# Designing a minibinder for a DjlA domain protein

The target is the co-chaperone DjlA N-terminal domain-containing protein from Marispirochaeta.

Target sequence: MRISQLDWEAKMFLAGCIKSAIMADGRFGDDELAELEELESDLPFRDFPAALEEFEAVVKDSESFWEMAEEIQKKDIQELILSILREISLREGFPDEHELELISDLERVWNFQ

Starting binder sequence: SEVLRKIAEIARKILSDIDSDRSPTDRGIFLSLISNEIENLKKEIEFLSEEERKFFNELMSEFEEIVKDVVKTAGEGYSEEDKRKLEEFLKKVQ

Modelled complex:
């Protein structure tokens, strides 16, 4: 499962999901940067900074985050995003508790089960 | 100044979130956006005079330490001590 298979809108959303999970774990500033750098070395997301920047230009609050999630309607893309997030949650040292909660929330929004 | 106004705005958003019943997922989204607002403000500070940069960089360092403490406890519920520190900081910059 490779991030390069995602279109740009899906990459933007994935980047937002990753940062949101890190922040929910209480990582801020230098701690946040260290986690992102470790993730980037283990799971190549080469355009992560650009994808995150565009995500943050569009998403202004929780409501717009979930609206963006709902705009991703193709089941193939939804399944790939969930698969990538699950793979990330299994990495040692990643804050998996909040990532798994995010995955559960996305499964509900996208009607997976 | 514009920088002080933006700092106060960010602090008020965090205080409002402390009193909310957001899910951990929604709180993570909120904190990610706050982190971005702070980074953008730091970029704005870099275009100020040397004297203003020194003043605001020191103020931002204090603010970021308070926010770091608040964010560290966000997943387990915000502490009263962290809320009080942020309230005192807000009074100082208003």
């Amino acid at each position: 499962m490779r991030i390069s298979q995602l279109d740009w809108e899906a990459k933007m959303f994935l980047a937002g999901c990753i940062k949101s999970a890190i922040m929910a774990d209480g990582r801020f500033g230098d701690d946040e940067l260290a986690e992102l750098e470790e993730l980037e070395s283990d799971l190549p997301f080469r355009d992560f900074p650009a994808a995150l920047e565009e995500f943050e230009a569009v998403v202004k609050d929780s409501e717009s985050f979930w609206e963006m999630a709902e705009e991703i309607q193709k089941k193939d893309i939804q399944e790939l995003i969930l698969s990538i997030l699950r793979e990330i949650s299994l990495r040692e040292g990643f804050p998996d508790e909040h990532e798994l909660e995010l995955i559960s929330d996305l499964e509900r929004v996208w009607n997976f089960q | 100044s514009e920088v002080l106004r933006k700092i106060a705005e960010i602090a008020r958003k965090i205080l409002s979130d402390i009193d909310s019943d957001r899910s951990p997922t929604d709180r993570g989204i909120f904190l990610s956006l706050i982190s971005n607002e702070i980074e953008n403000l730091k970029k704005e500070i870099e275009f100020l005079s040397e004297e203003e940069r020194k003043f605001f960089n020191e103020l931002m360092s204090e603010f970021e330490e308070i926010v770091k403490d608040v964010v560290k406890t966000a997943g387990e519920g915000y502490s009263e001590e962290d809320k009080r520190k942020l309230e005192e900081f807000l009074k100082k910059v208003q």

Every structure and outcome here comes from computation, with no affinity measured.

## 1. Positions 35 and 64

We begin with arginine in place of both Ser35 and Glu64 in the binder, and the modelled interaction gets much weaker. In the starting design, our reference, both residues lie against target Phe28, and Ser35 also touches target Met23 and hydrogen-bonds to Glu32. The candidate cannot be placed reliably, so crowding by two long, charged side chains is only a guess. We keep the reference.

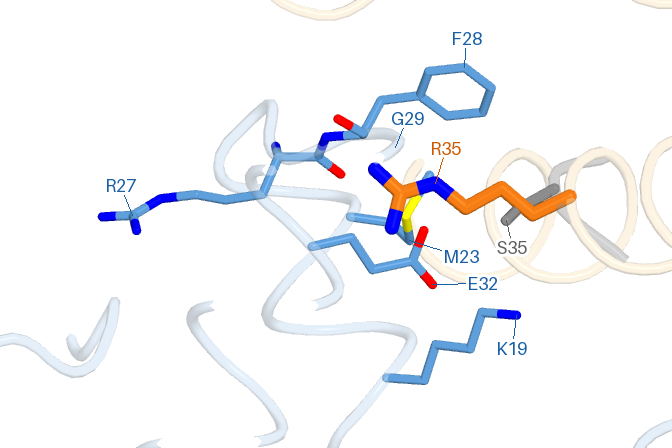
Arginine in place of Ser35, overlaid on the earlier pose near target Met23, Phe28 and Glu32, with the old side chain gray, the new one orange and target residues blue. Each close-up shows one of several predicted models, with close polar atoms joined by dashes; the text follows the consensus of the predictions, so the two can differ.

## 2. Position 29

Methionine in place of the binder's Ile29 is predicted to impair binding. Isoleucine, on helix 2, rests against target Phe65 and Trp66. Methionine keeps Phe65 and reaches Ser20 and Phe55, but leaves Trp66. Perhaps the compact, branched side chain fits this aromatic surface better. Isoleucine stays.

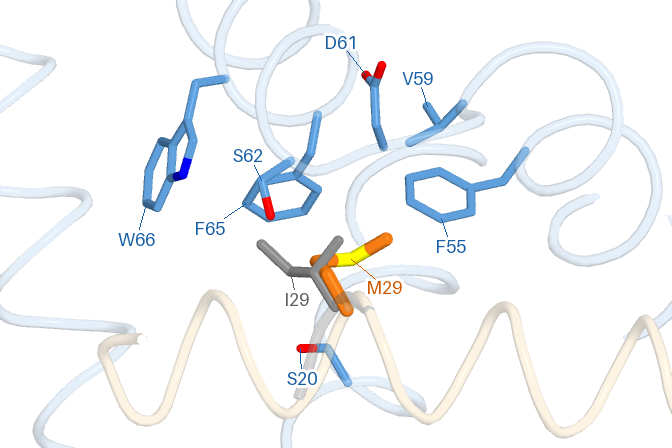
Methionine in place of Ile29, with target Ser20, Phe55, Phe65 and Trp66.

## 3. Position 68

On the binder's helix 3, leucine in place of Lys68 is expected to hurt. A salt bridge to target Asp31 gives way to contact with target Phe28. Leucine may be a poor neighbor for that acidic residue, and we retain lysine.

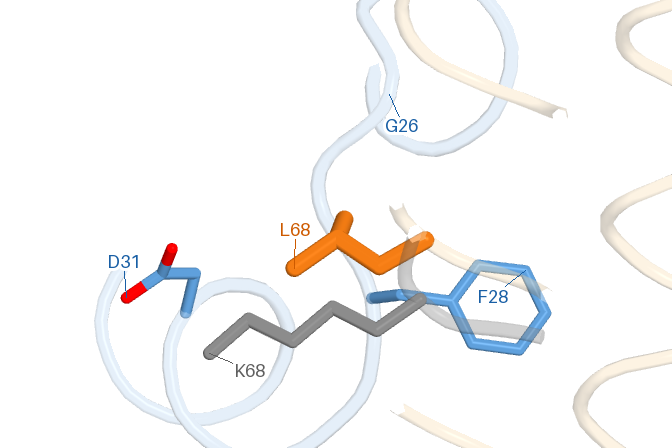
Leucine in place of Lys68, near target Phe28 and Asp31.

## 4. Positions 64 and 71

With aspartate in place of Glu64 and alanine in place of Val71, this candidate is expected to be a weaker binder. Asp64 no longer reaches target Phe28, while Ala71 keeps that contact but loses target Gly26. Shorter side chains probably cover this loop less well, though we cannot separate their effects. Both mutations are dropped.

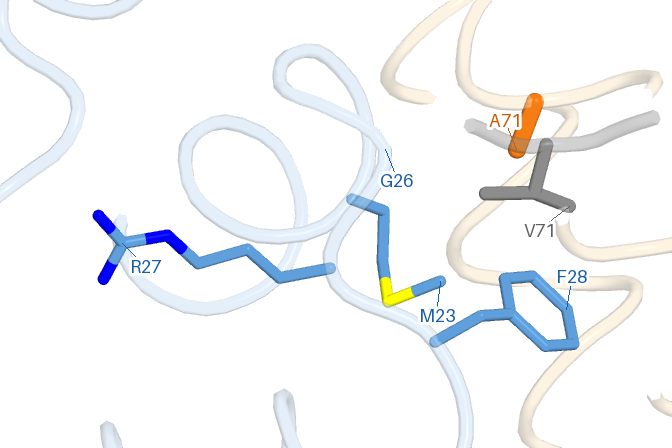
Alanine in place of Val71, beside target Gly26 and Phe28.

## 5. Positions 25 and 68

Serine in place of Thr25, together with glutamine in place of Lys68, is predicted to be neutral. Serine gives up contact with target Trp66, but its hydroxyl preserves the hydrogen bond to Asp105. Glutamine trades the salt bridge for contact with target Phe28. So that bridge seems dispensable, at least in this pairing, and its loss may not fully explain the leucine result. The reference stands.

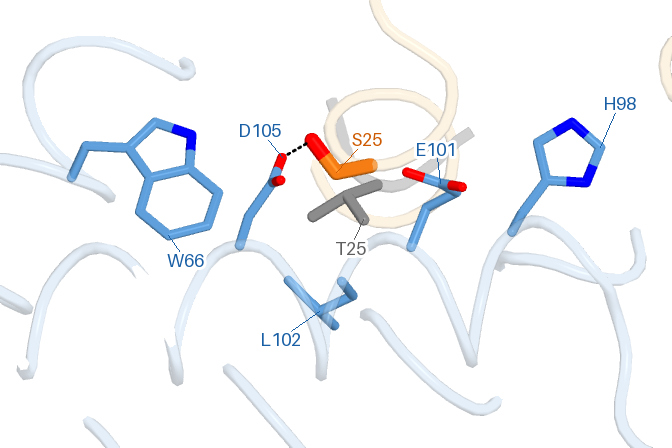
Serine in place of Thr25, with target Trp66, Glu101 and Asp105.

## 6. Position 22

Glutamine in place of Arg22 leaves predicted binding about the same. This binder loop residue only grazes target Ser62, and glutamine makes no lasting contact, so there seems little to lose. We stay with arginine.

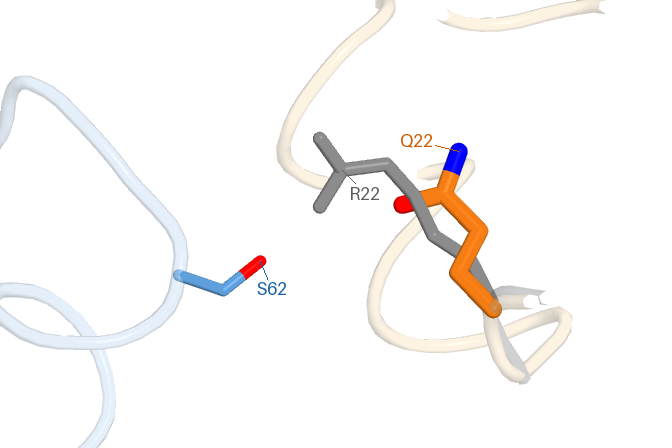
Glutamine in place of Arg22, near target Ser62.

## 7. Position 28

Asparagine in place of the binder's Gly28 is expected to make little difference. Glycine, on helix 2, merely brushes target Ser20, Met23 and Ala24. Asparagine settles against Ala24, and elsewhere the binder gains contacts with Leu102 and Ser62. Apparently there is room for a side chain, but this small polar one adds little. The reference is unchanged.

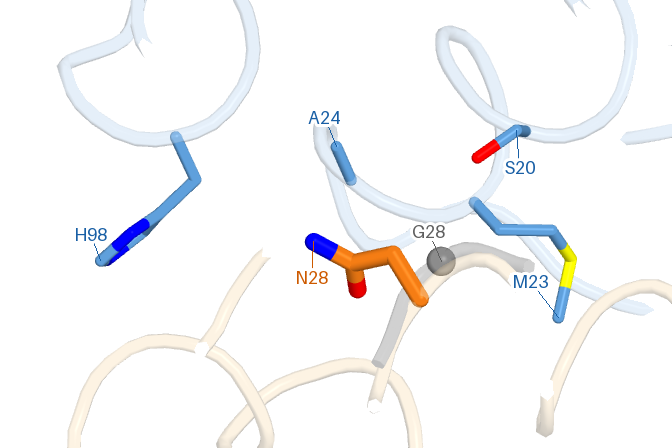
Asparagine in place of Gly28, facing target Ser20, Met23 and Ala24.

## 8. Position 28

Phenylalanine in place of that same Gly28 is predicted to improve binding. Where glycine offered almost nothing, the ring spans target Met23, Ala24 and His98. The contacts gained elsewhere also appeared with asparagine, so the likely benefit is the broad hydrophobic ring filling this space. This candidate becomes the reference.

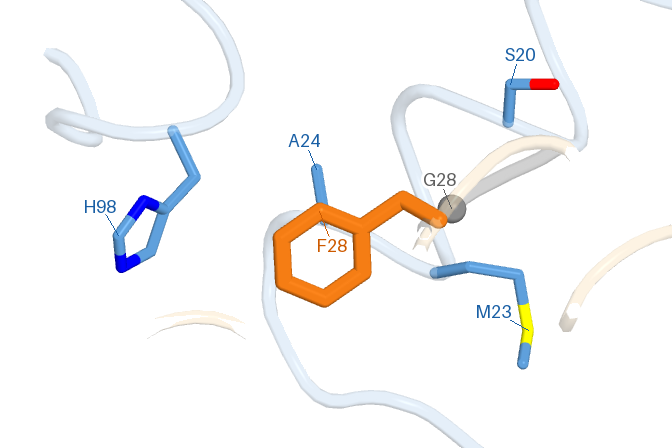
Phenylalanine in place of Gly28, facing target Met23, Ala24 and His98.

## 9. Positions 28 and 29

Now the binder takes histidine in place of Phe28 and leucine in place of Ile29, and the modelled interaction gets weaker. Histidine still meets target Met23, Ala24 and His98, while leucine keeps isoleucine's partners, Ser62, Phe65 and Trp66. Those contacts don't explain the result, though a more polar ring or altered branching might. Neither mutation is kept.

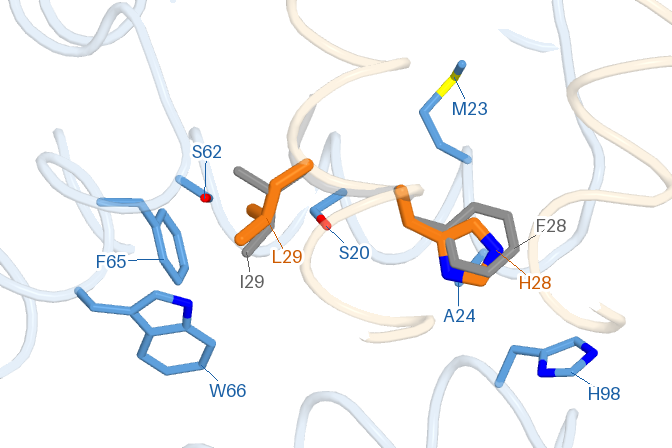
Histidine in place of Phe28 and leucine in place of Ile29, with target Met23, Ala24, His98, Phe65 and Trp66.

## 10. Positions 39 and 67

Histidine in place of Glu39, combined with methionine in place of Val67, is predicted to be beneficial. Glu39 scarcely reaches target Leu33, and histidine has no stable partner. Methionine, like valine, lies against target Phe28. Its flexible chain may fit that ring better, or removing a negative charge may help near an acidic target, but the contacts cannot tell us. Both mutations enter the reference.

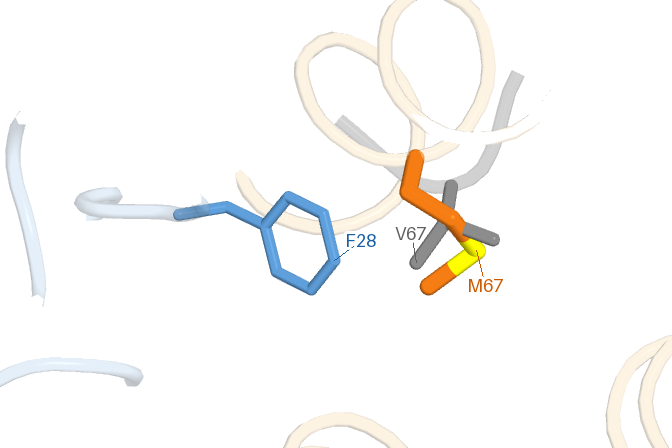
Methionine in place of Val67, beside target Phe28.

## 11. Position 47

For lysine in place of the binder's Phe47, the prediction is essentially unchanged. The chemical change is substantial, but neither residue maintains contact with the target, which probably explains the indifference. Phenylalanine remains.

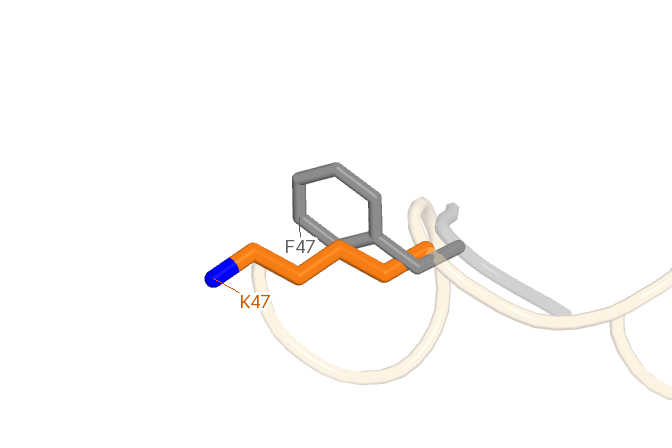
Lysine in place of Phe47, with no target residue close enough to draw.

## 12. Position 28

Methionine in place of the binder's Phe28 is predicted to be deleterious. Of the ring's three target partners it retains only Ala24, losing Met23 and His98. Binder Ser32 and Ser35 pick up contact with Met23, apparently without compensating. Hydrophobicity alone seems insufficient here, and we keep the ring.

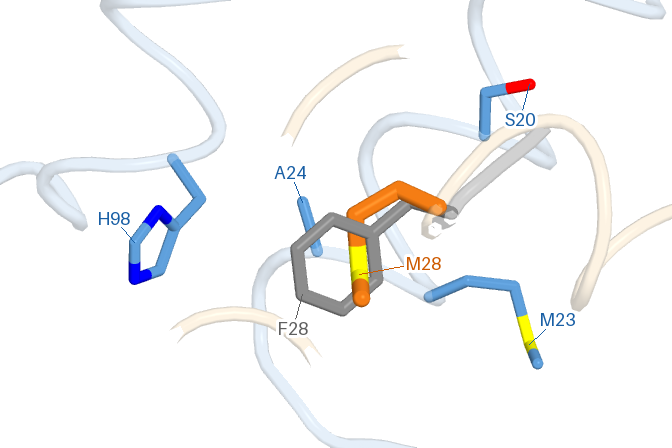
Methionine in place of Phe28, with target Met23, Ala24 and His98.

## 13. Position 36

With threonine in place of Asn36, the candidate is expected to be a stronger binder. Asparagine, on helix 2, simply rests against target Glu56. Threonine keeps that contact and hydrogen-bonds to both Glu56 and Lys19, plausibly because a hydroxyl can both donate and accept. Binder Ser32 also gains a backbone hydrogen bond to Lys19 and contact with Met23. We adopt this as the reference.

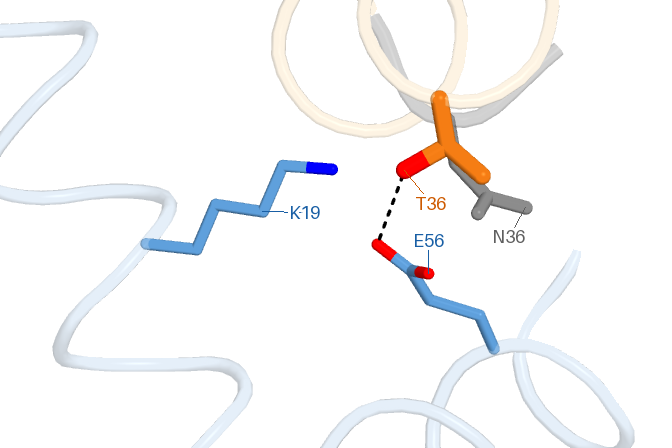
Threonine in place of Asn36, with target Lys19 and Glu56.

## 14. Position 25

Leucine in place of the binder's Thr25 is expected to hurt. Threonine touches target Trp66 and Leu102 and hydrogen-bonds to Asp105. Leucine cannot make that bond, and lies against Ser62, Phe65 and Trp66 instead. Binder Asp26 and Ile29 also lose their hold on Trp66, suggesting that the extra bulk disturbs its neighbors. Threonine stays.

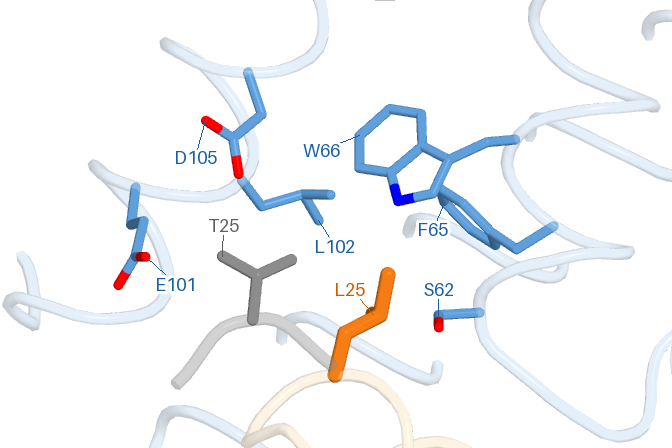
Leucine in place of Thr25, with target Phe65, Trp66, Leu102 and Asp105.

## 15. Positions 25 and 75

Alanine in place of Thr25, paired with glutamine in place of Gly75, is predicted to impair binding. Alanine keeps target Leu102 but loses Trp66 and the bond to Asp105. Glycine only skims target His98, whereas glutamine forms hydrogen bonds with His98 and the Ala24 backbone. The missing hydroxyl would fit the serine and leucine results, although glutamine could share the blame. We discard the pair.

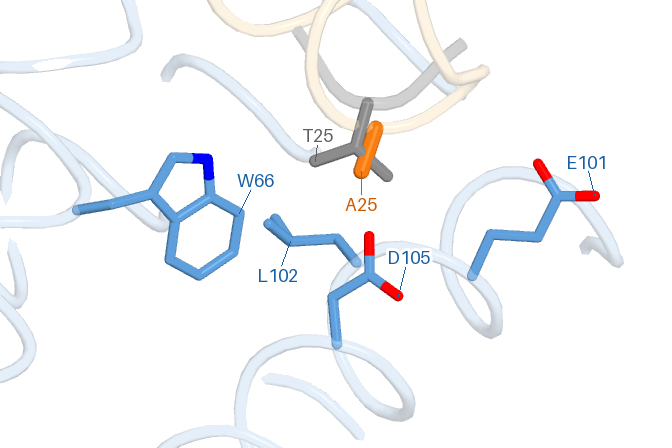
Alanine in place of Thr25, near target Trp66, Leu102 and Asp105.

## 16. Position 39

Serine in place of the binder's His39 is predicted to be neutral. Histidine has at most a glancing contact with target Leu33, and serine has no persistent one. Histidine itself therefore seems inessential, but both residues lack the original negative charge, so we still cannot credit Met67 alone for the earlier gain. The reference holds.

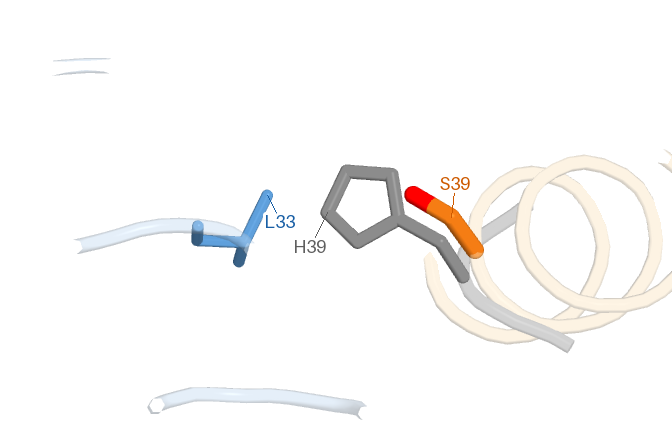
Serine in place of His39, near target Leu33.

## 17. Positions 22 and 71

With tyrosine in place of Arg22 and leucine in place of Val71, the modelled interaction gets weaker. In this reference, arginine hydrogen-bonds to target Ser62, and tyrosine loses that contact. Leucine adds target Arg27 to valine's partners, Met23, Gly26 and Phe28, but binder Leu31 and Ser32 lose Met23. Either mutation could be responsible, and neither is carried forward.

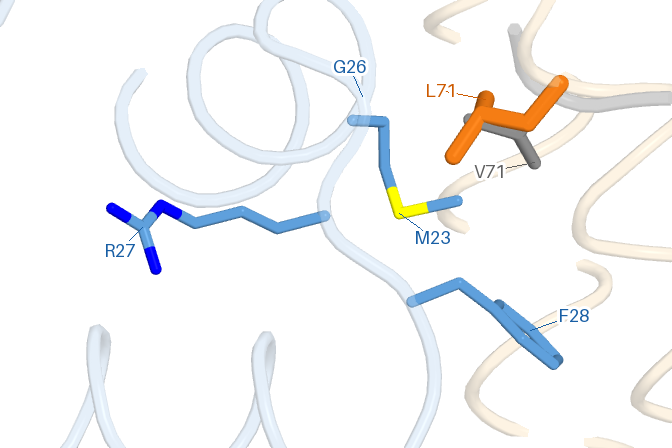
Leucine in place of Val71, with target Met23, Gly26, Arg27 and Phe28.

## What this target wants

The best design is candidate 13, which carries Phe28, Thr36, His39 and Met67. It is expected to be a much stronger binder than the starting design, and its interface is modelled with confidence.

Final binder sequence: SEVLRKIAEIARKILSDIDSDRSPTDRFIFLSLISTEIHNLKKEIEFLSEEERKFFNELMSEFEEIMKDVVKTAGEGYSEEDKRKLEEFLKKVQ

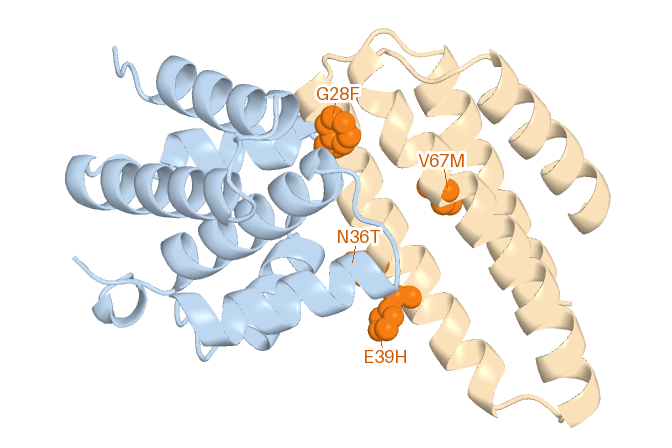
The final complex, with the target pale blue, the binder pale orange and side chains that differ from the start as orange spheres.

On the binder's helix 2, the predictions favor phenylalanine at 28, across target Met23, Ala24 and His98, and isoleucine at 29, against Phe65 and Trp66. They also favor small hydroxyl side chains: threonine or perhaps serine at 25 for target Asp105, and threonine at 36 for Lys19 and Glu56. Binder Asp26 and Ser35 supply further hydrogen bonds, to target Trp66 and Glu32, though neither was tested alone.

Helix 3 covers target Phe28 with Glu64, Met67 and Val71, a preference we know only from paired mutations. Binder positions 39 and 47 look tolerant.

The predictions argue against leucine at binder positions 25 or 68, methionine at 28 or 29, shortening 64 and 71 together, and above all the arginine pair at 35 and 64.